Researcher: The target is an antitoxin Xre-like helix-turn-helix domain-containing protein from Bacteroidota, possibly just one domain of it: MFILIGSKLKKFISNFEKIRIFRNSISFVMKTVAQPGSNLKSKFNHIDMDSNFSIVLSARKGLHTKVFYDFAEAIKMPERRLAAIMNVSARTISNYKEAQKTLEPLYGEHLLKLISLFEKGEELFGTIDEFNYWLQKPFWNSTEKPSDWLTTGGGVDFLSEELNKMAEGYPG

The starting design is a 65-residue minibinder: MTKEERKAAFDRQYRSSMADLKELLAEAEEMSKDEAKQREGWDLENLIESAMRQLDKAYDEVMAQ

Co-folded model of the target and the binder:
Amino acid sequence: MFILIGSKLKKFISNFEKIRIFRNSISFVMKTVAQPGSNLKSKFNHIDMDSNFSIVLSARKGLHTKVFYDFAEAIKMPERRLAAIMNVSARTISNYKEAQKTLEPLYGEHLLKLISLFEKGEELFGTIDEFNYWLQKPFWNSTEKPSDWLTTGGGVDFLSEELNKMAEGYPG
Amino acid sequence: MTKEERKAAFDRQYRSSMADLKELLAEAEEMSKDEAKQREGWDLENLIESAMRQLDKAYDEVMAQ
């Protein structure tokens, strides 16, 4: 292919490169000023959720209910709201905790998909706060917002693919 | 480097970076008007605006030291 359109393509690639370089600069400054932080991925690195296959297997083994509480805290989400997203009552989750039960596979699978999604969001936006901000922002040409899609496994898969598209357009 | 020198250096970086981000945001906004690139332009706007908020937060933290 000829480079005859190079000025527009070069300008477009330069914009992505500037954003990537700038995000790296911000990350460096934030580490210099703020405490070196663990991220969501490091907090849940003991659970295999690298693929839908791994998520299904991990959920079948029985996910400890503590993971629900640790996740809610890590993403600054009220437990009642996370339970509502997972279509389970707060009382049911509390009963699982008191009985030291593992989550039913359906709830475990949904929770692992949410954790995986938030790990991607934190990596892409830099912080959980910025990802939470994006979740509340309506899609272009739509009144629906990303957070409306959290309530089903298919909805979470849809959001994960949207984040992949954003990452591919903004490598880094 | 003294605290004052660090603040001055960061202030210069902040001003330069924010000017660049504002230019990039304007380009992303124009891209969003193009039907063929509307989704990508909107994605860029989100990422640029996020970077601007994070830079503002870092600026406030550095200058409060």
């Amino acid at each position: 292919m000829f480079i005859l359109i190079g000025s527009k393509l070069k300008k477009f690639i330069s914009n992505f490169e500037k954003i990537r370089i700038f995000r790296n600069s911000i990350s460096f400054v934030m580490k210099t000023v703020a405490q070196p932080g663990s991220n969501l991925k490091s907090k849940f690195n003991h659970i295999d959720m690298d693929s839908n296959f791994s998520i299904v297997l991990s959920a079948r083994k029985g996910l400890h209910t503590k993971v629900f509480y640790d996740f809610a805290e890590a993403i600054k989400m009220p437990e009642r709201r996370l339970a509502a997203i997972m279509n389970v009552s707060a009382r049911t989750i509390s009963n699982y905790k008191e009985a030291q039960k593992t989550l039913e596979p359906l709830y475990g699978e949904h929770l692992l998909k949410l954790i995986s999604l938030f790990e991607k969001g934190e990596e892409l936006f830099g912080t959980i706060d910025e990802f939470n901000y994006w979740l509340q922002k309506p899609f272009w040409n739509s009144t629906e917002k990303p957070s409306d899609w959290l309530t089903t496994g298919g909805g979470v898969d849809f959001l994960s693919e949207e984040l992949n598209k954003m990452a591919e357009g903004y490598p880094g | 480097m003294t605290k004052e020198e660090r603040k001055a250096a960061f202030d210069r970086q902040y001003r330069s970076s924010m000017a660049d981000l504002k230019e990039l945001l304007a380009e992303a906004e124009e891209m969003s008007k193009d039907e063929a690139k509307q989704r990508e332009g909107w994605d860029l706007e989100n990422l640029i605006e996020s970077a601007m908020r994070q830079l503002d937060k870092a600026y406030d933290e550095v200058m409060a030291q």

How does it sit?

Modeller: The structures and binding outcomes here are computational estimates, and none has been measured. The binder's second helix, from Q38 to Q54, runs along target W140, K137, F125 and E130. On its first helix, L21 and L24 touch target F22 and K18, respectively.

Researcher: The first step is R39F/Q54R. Binder R39 lies against target W140 and forms a salt bridge with E162, while Q54 touches target E130 and hydrogen-bonds to the F125 backbone. If I drop this variant, do I miss a better binder?

Modeller: No, predicted binding falls steeply, and the complex has no reliable placement. Losing either polar link could be responsible.

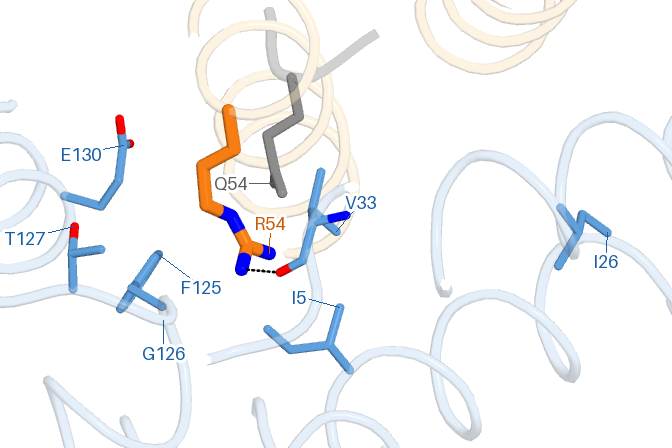
Q54R near target F125 and E130, with the old side chain gray, the new one orange and target residues blue. Only one of the repeated predictions is pictured each time, with dashes for its possible hydrogen bonds; some don't hold up in repeat predictions, and the text doesn't count them.

Researcher: Binder L47 nestles against target L124, F125 and M166, while A58 has no consistent partner. Is L47V/A58V a stronger binder?

Modeller: No, it is predicted to be much weaker, with an uncertain binding position. Valine may be too short for the hydrophobic patch that leucine reaches, though A58V could contribute.

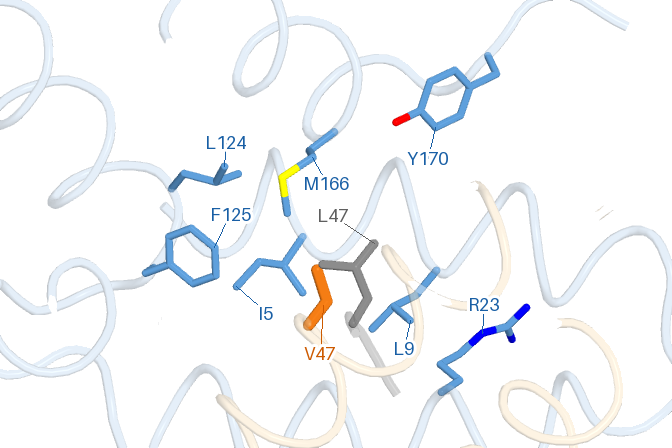
L47V with target L124, F125 and M166.

Researcher: Binder E27 makes no regular contact, and S50 sits against target F125 and hydrogen-bonds to E130. How would you categorise E27W/S50R?

Modeller: Strongly affinity-reducing in the prediction, with no convincing docked arrangement. Arginine could in principle pair with target E130, but may not fit where serine does. The effect of E27W can't be separated out.

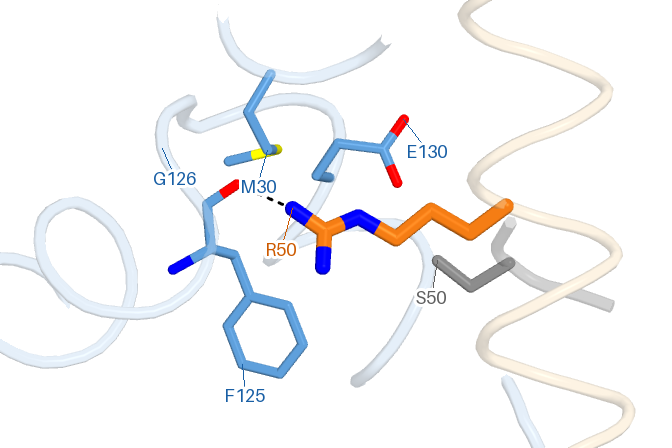
S50R with target F125 and E130.

Researcher: In E49L/A58V, binder E49 starts out salt-bridged to target K137, and A58 is unengaged. Would skipping it cost me a better binder?

Modeller: No, computed binding declines. L49 finds no lasting partner, V58 meets target T32 and V33, and binder D43 loses target Y170. The added hydrophobic contact may not repay the lost charge pair.

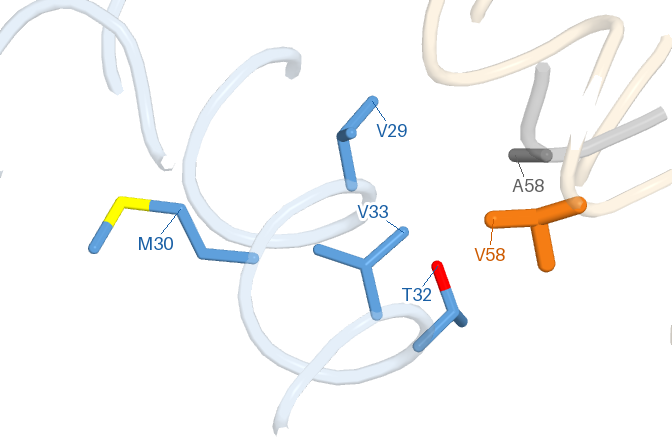
A58V with target V29, T32 and V33.

Researcher: Binder R53 pairs with target E130 and rests on Y133. Does R53E bind more strongly?

Modeller: No, it is expected to bind far more weakly, and it has no dependable pose. Reversing the charge probably turns attraction to target E130 into repulsion.

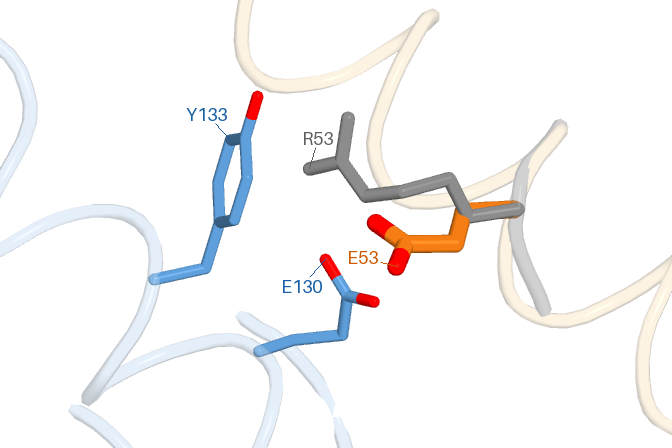
R53E laid onto the earlier design's pose, with target E130 and Y133.

Researcher: Back to binder S50, beside target F125 and hydrogen-bonded to E130. Does S50Y enhance affinity, reduce it or leave it alone?

Modeller: It sharply reduces predicted affinity and leaves the placement unresolved. Tyrosine keeps a hydroxyl but carries it on a large ring. Together with the arginine variant, this suggests little room here.

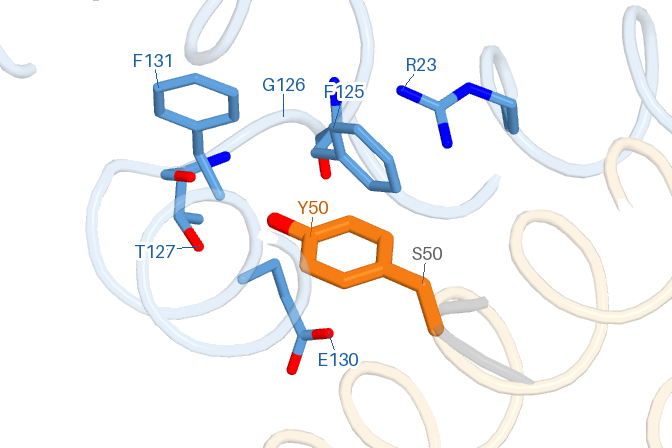
S50Y laid onto the earlier design's pose, with target F125, G126 and E130.

Researcher: R39I changes the binder arginine that contacts target W140 and E162. I'm tempted to leave it out. Would I miss an improvement?

Modeller: No, modelled binding declines. The binder shifts, I39 only grazes target E162, and binder D43 loses target Y170. Isoleucine lacks the reach and charge for a salt bridge, which probably matters.

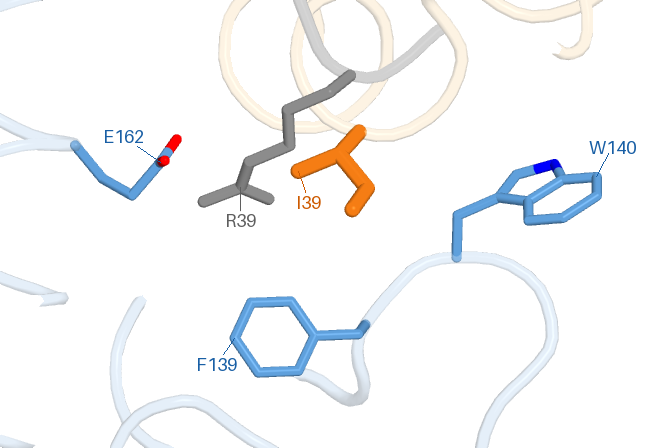
R39I with target F139, W140 and E162.

Researcher: Binder N46 touches target W134 and hydrogen-bonds to K137, while E27 has no stable contact. Is E27R/N46Y stronger?

Modeller: No, it is predicted to be weaker, and where it sits is unclear. Tyrosine might crowd the space by target W134 and K137, but either mutation could be the cause.

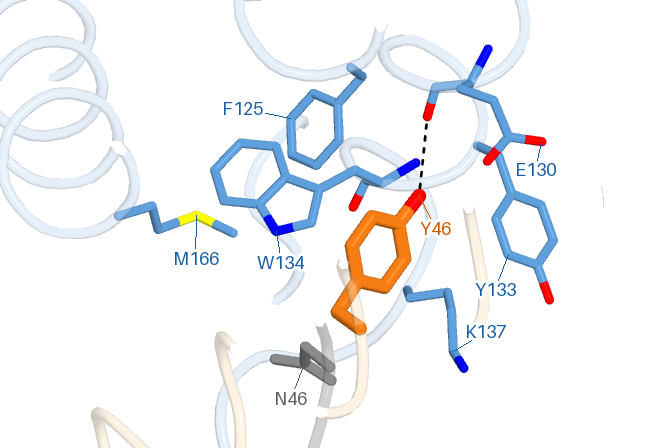
N46Y with target Y133, W134 and K137.

Researcher: Binder Q38 leans on target W140. Which category does Q38R fall into?

Modeller: Affinity-neutral, by the prediction. R38 still meets target W140, perhaps because both side chains can lie along a ring. The pose moves, bringing binder Q13 to target F2, and binder E40 and D43 to target F16, without clear benefit. The working design is still the starting sequence.

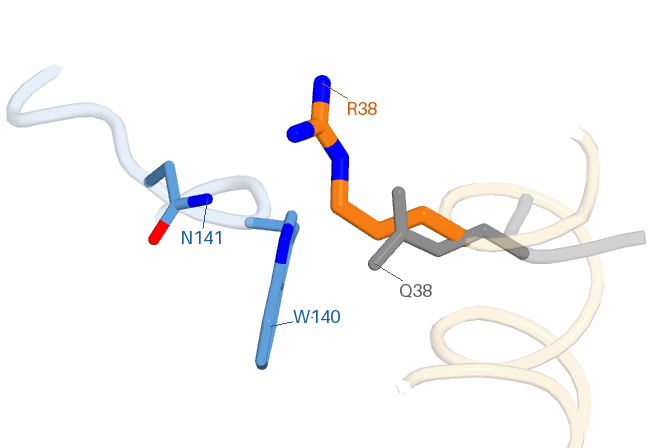
Q38R with target W140 and N141.

Researcher: Binder I48 has no persistent contact with the target. Would dropping I48L mean missing a better binder?

Modeller: No, expected binding goes down. L48 reaches target L9 and the binder repositions, with its Y14, S17 and D20 meeting target F28, S25 and F22, respectively. These added contacts don't explain the decline.

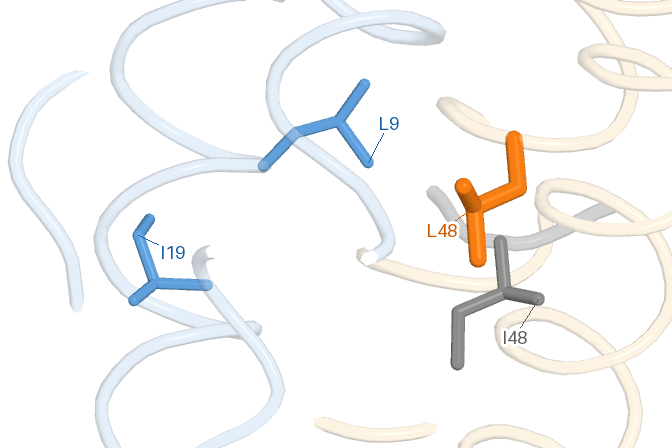
I48L with target L9 and I19.

Researcher: Binder W42 lies along the target loop of K137, P138, F139 and W140. Is W42Y a stronger binder?

Modeller: Yes, it is predicted to be stronger and becomes the working design. Y42 stays against target F139 and W140 and hydrogen-bonds to the P138 backbone. Binder R39 gains a hydrogen bond to target Y170, binder E40 and L44 reach target F16 and N15, and binder N46 loses target W134. Tyrosine probably suits this loop by offering both an aromatic face and a hydroxyl for the backbone.

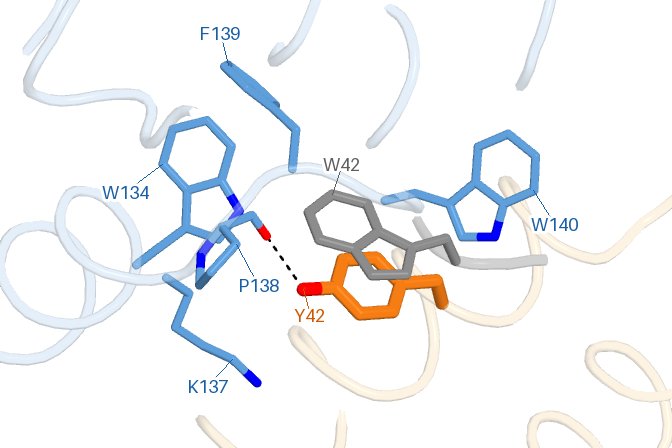
W42Y with target W134 and the loop from K137 to W140.

Researcher: In the new working design, L55 makes no consistent target contact. How do you classify L55F?

Modeller: As affinity-neutral in the model, so it isn't carried forward. F55 reaches target I26 and V29, a reasonable hydrophobic match that seems to add little.

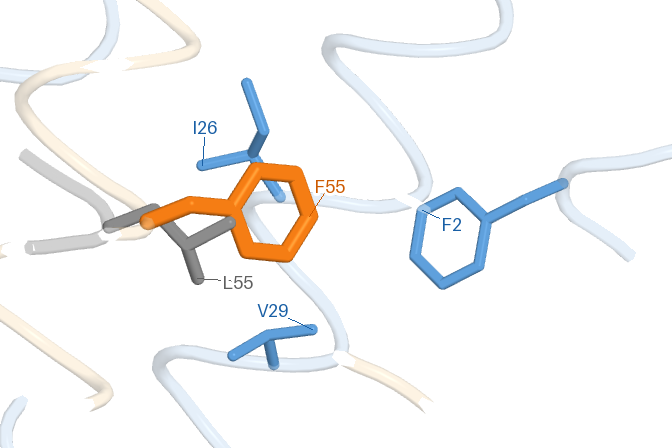
L55F with target F2, I26 and V29.

Researcher: Binder R39 now touches target W140, pairs with E162, hydrogen-bonds to Y170 and sits near the positive K165. If I set R39K aside, do I miss a better binder?

Modeller: Yes, keep it; predicted binding improves, and it joins W42Y in the working design. K39 retains the links to target W140, E162 and Y170 without the close approach to K165. Unlike isoleucine or phenylalanine, lysine preserves the charge, and it may ease repulsion too. Meanwhile, binder E40 loses target F16, and binder D43 comes close to the similarly negative target E162.

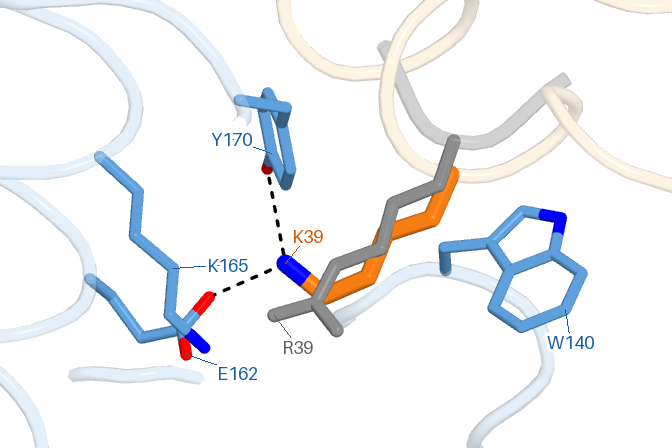
R39K with target W140, E162, K165 and Y170.

Researcher: Besides lying near target E162, binder D43 touches target M166 and hydrogen-bonds to Y170. Binder N46 currently contacts target W134 and hydrogen-bonds to K137. Is D43R/N46S stronger?

Modeller: Yes, it is computed to be stronger, and both mutations enter the working design. R43 forms a salt bridge with target E162 and lies along M166 and K165, despite the latter's positive charge. S46 simply touches target K137.

Binder K39 gives up its bonds to target E162 and Y170, and binder E40 moves from target Y170 to P171. Binder Q38 and Y42 gain hydrogen bonds to target N141 and W134, respectively. Replacing repulsion with attraction plausibly helps, and the smaller serine may give Y42 room, but neither mutation can take the credit alone.

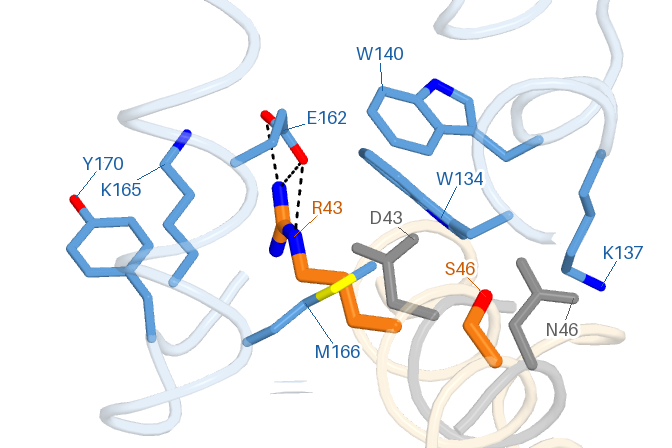
D43R/N46S with target W134, K137, E162, K165, M166 and Y170.

Researcher: Binder Y42 now covers target K137 through W140, hydrogen-bonding to W134 and the K137 backbone. What category is Y42L?

Modeller: Heavily affinity-reducing, according to the prediction. L42 keeps only target W140. The binder shifts, and its Q38, E40 and S46 come away from target W140, P171 and K137, respectively. Leucine has neither the broad ring nor the hydrogen-bonding group that tyrosine and tryptophan offer, so it probably anchors the loop poorly.

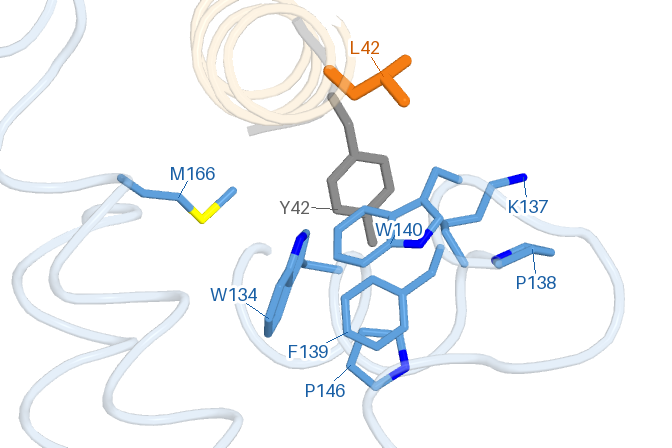
Y42L with target W134 and the loop from K137 to W140.

Researcher: D20S/Y42L changes that same loop-binding tyrosine along with binder D20, which just brushes target S25. Would I lose a better binder by omitting it?

Modeller: No, predicted binding drops far below the working design. S20 has no regular partner, and L42 again holds only target W140. In the altered pose, binder V62 reaches target V33, but binder Q38 loses target W140, and binder S46 and E49 lose target K137. Y42L alone gives a similarly large decline, so it is the likely cause.

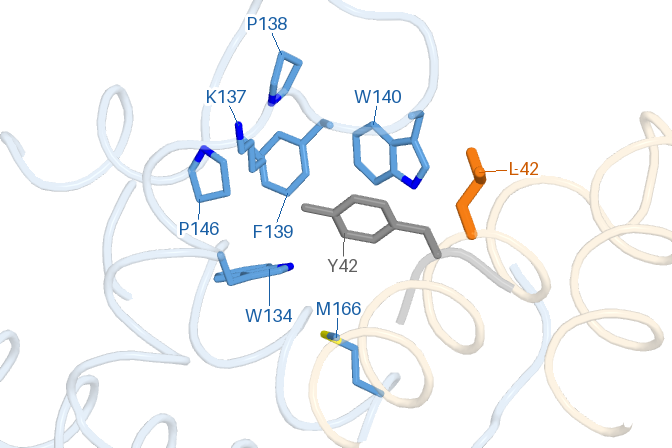
Y42L in the D20S/Y42L variant, with target W134, K137, F139 and W140.

Researcher: Binder Y14 has no sustained target contact. Is Y14S a stronger binder?

Modeller: No, it is expected to bind about as well, and the working design stays unchanged. S14 skims target F28 and binder Q54 gains target V33, while binder Q38 loses its hydrogen bond to target N141 and binder E40 leaves target P171. This ring appears dispensable.

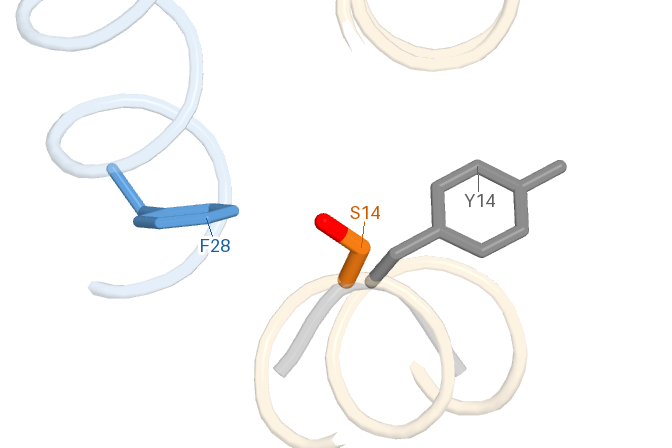
Y14S with target F28.

Researcher: Which design comes out best overall?

Modeller: The R39K/W42Y/D43R/N46S variant, predicted to bind far better than the start and modelled with a confident interface: MTKEERKAAFDRQYRSSMADLKELLAEAEEMSKDEAKQKEGYRLESLIESAMRQLDKAYDEVMAQ

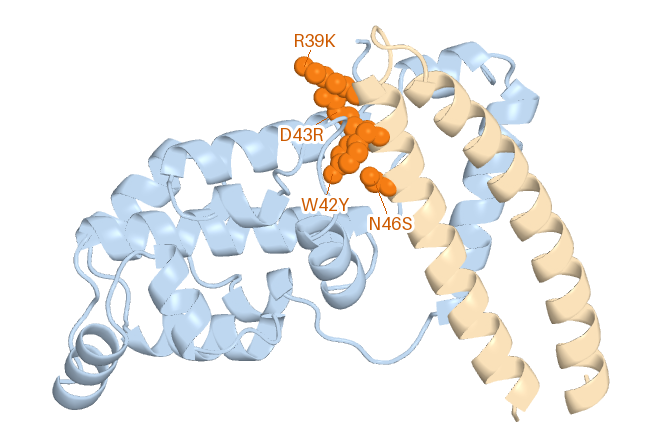
The whole final complex, with the target pale blue, the binder pale orange and side chains that differ from the start as orange spheres.

Researcher: What does this target want from a binder?

Modeller: The predictions favor a helix with an aromatic residue at binder position 42, preferably tyrosine, covering the target's K137 to W140 loop and hydrogen-bonding there. They favor small, polar S50 and positive R53 beside target E130. Near target W140 and E162, they favor lysine at 39 and arginine at 43, the latter supported only together with serine at 46.

Binder L47 on target L124, F125 and M166, E49 paired with target K137, and Q54 on the target F125 backbone also look worth keeping, though each is changed only alongside another mutation.

The predictions argue against leucine at 42 or 48, bulk at 50, negative charge at 53, hydrophobic replacements at 39 and possibly a large ring at 46. Extra hydrophobic contact, as at 55, does not by itself promise better predicted binding.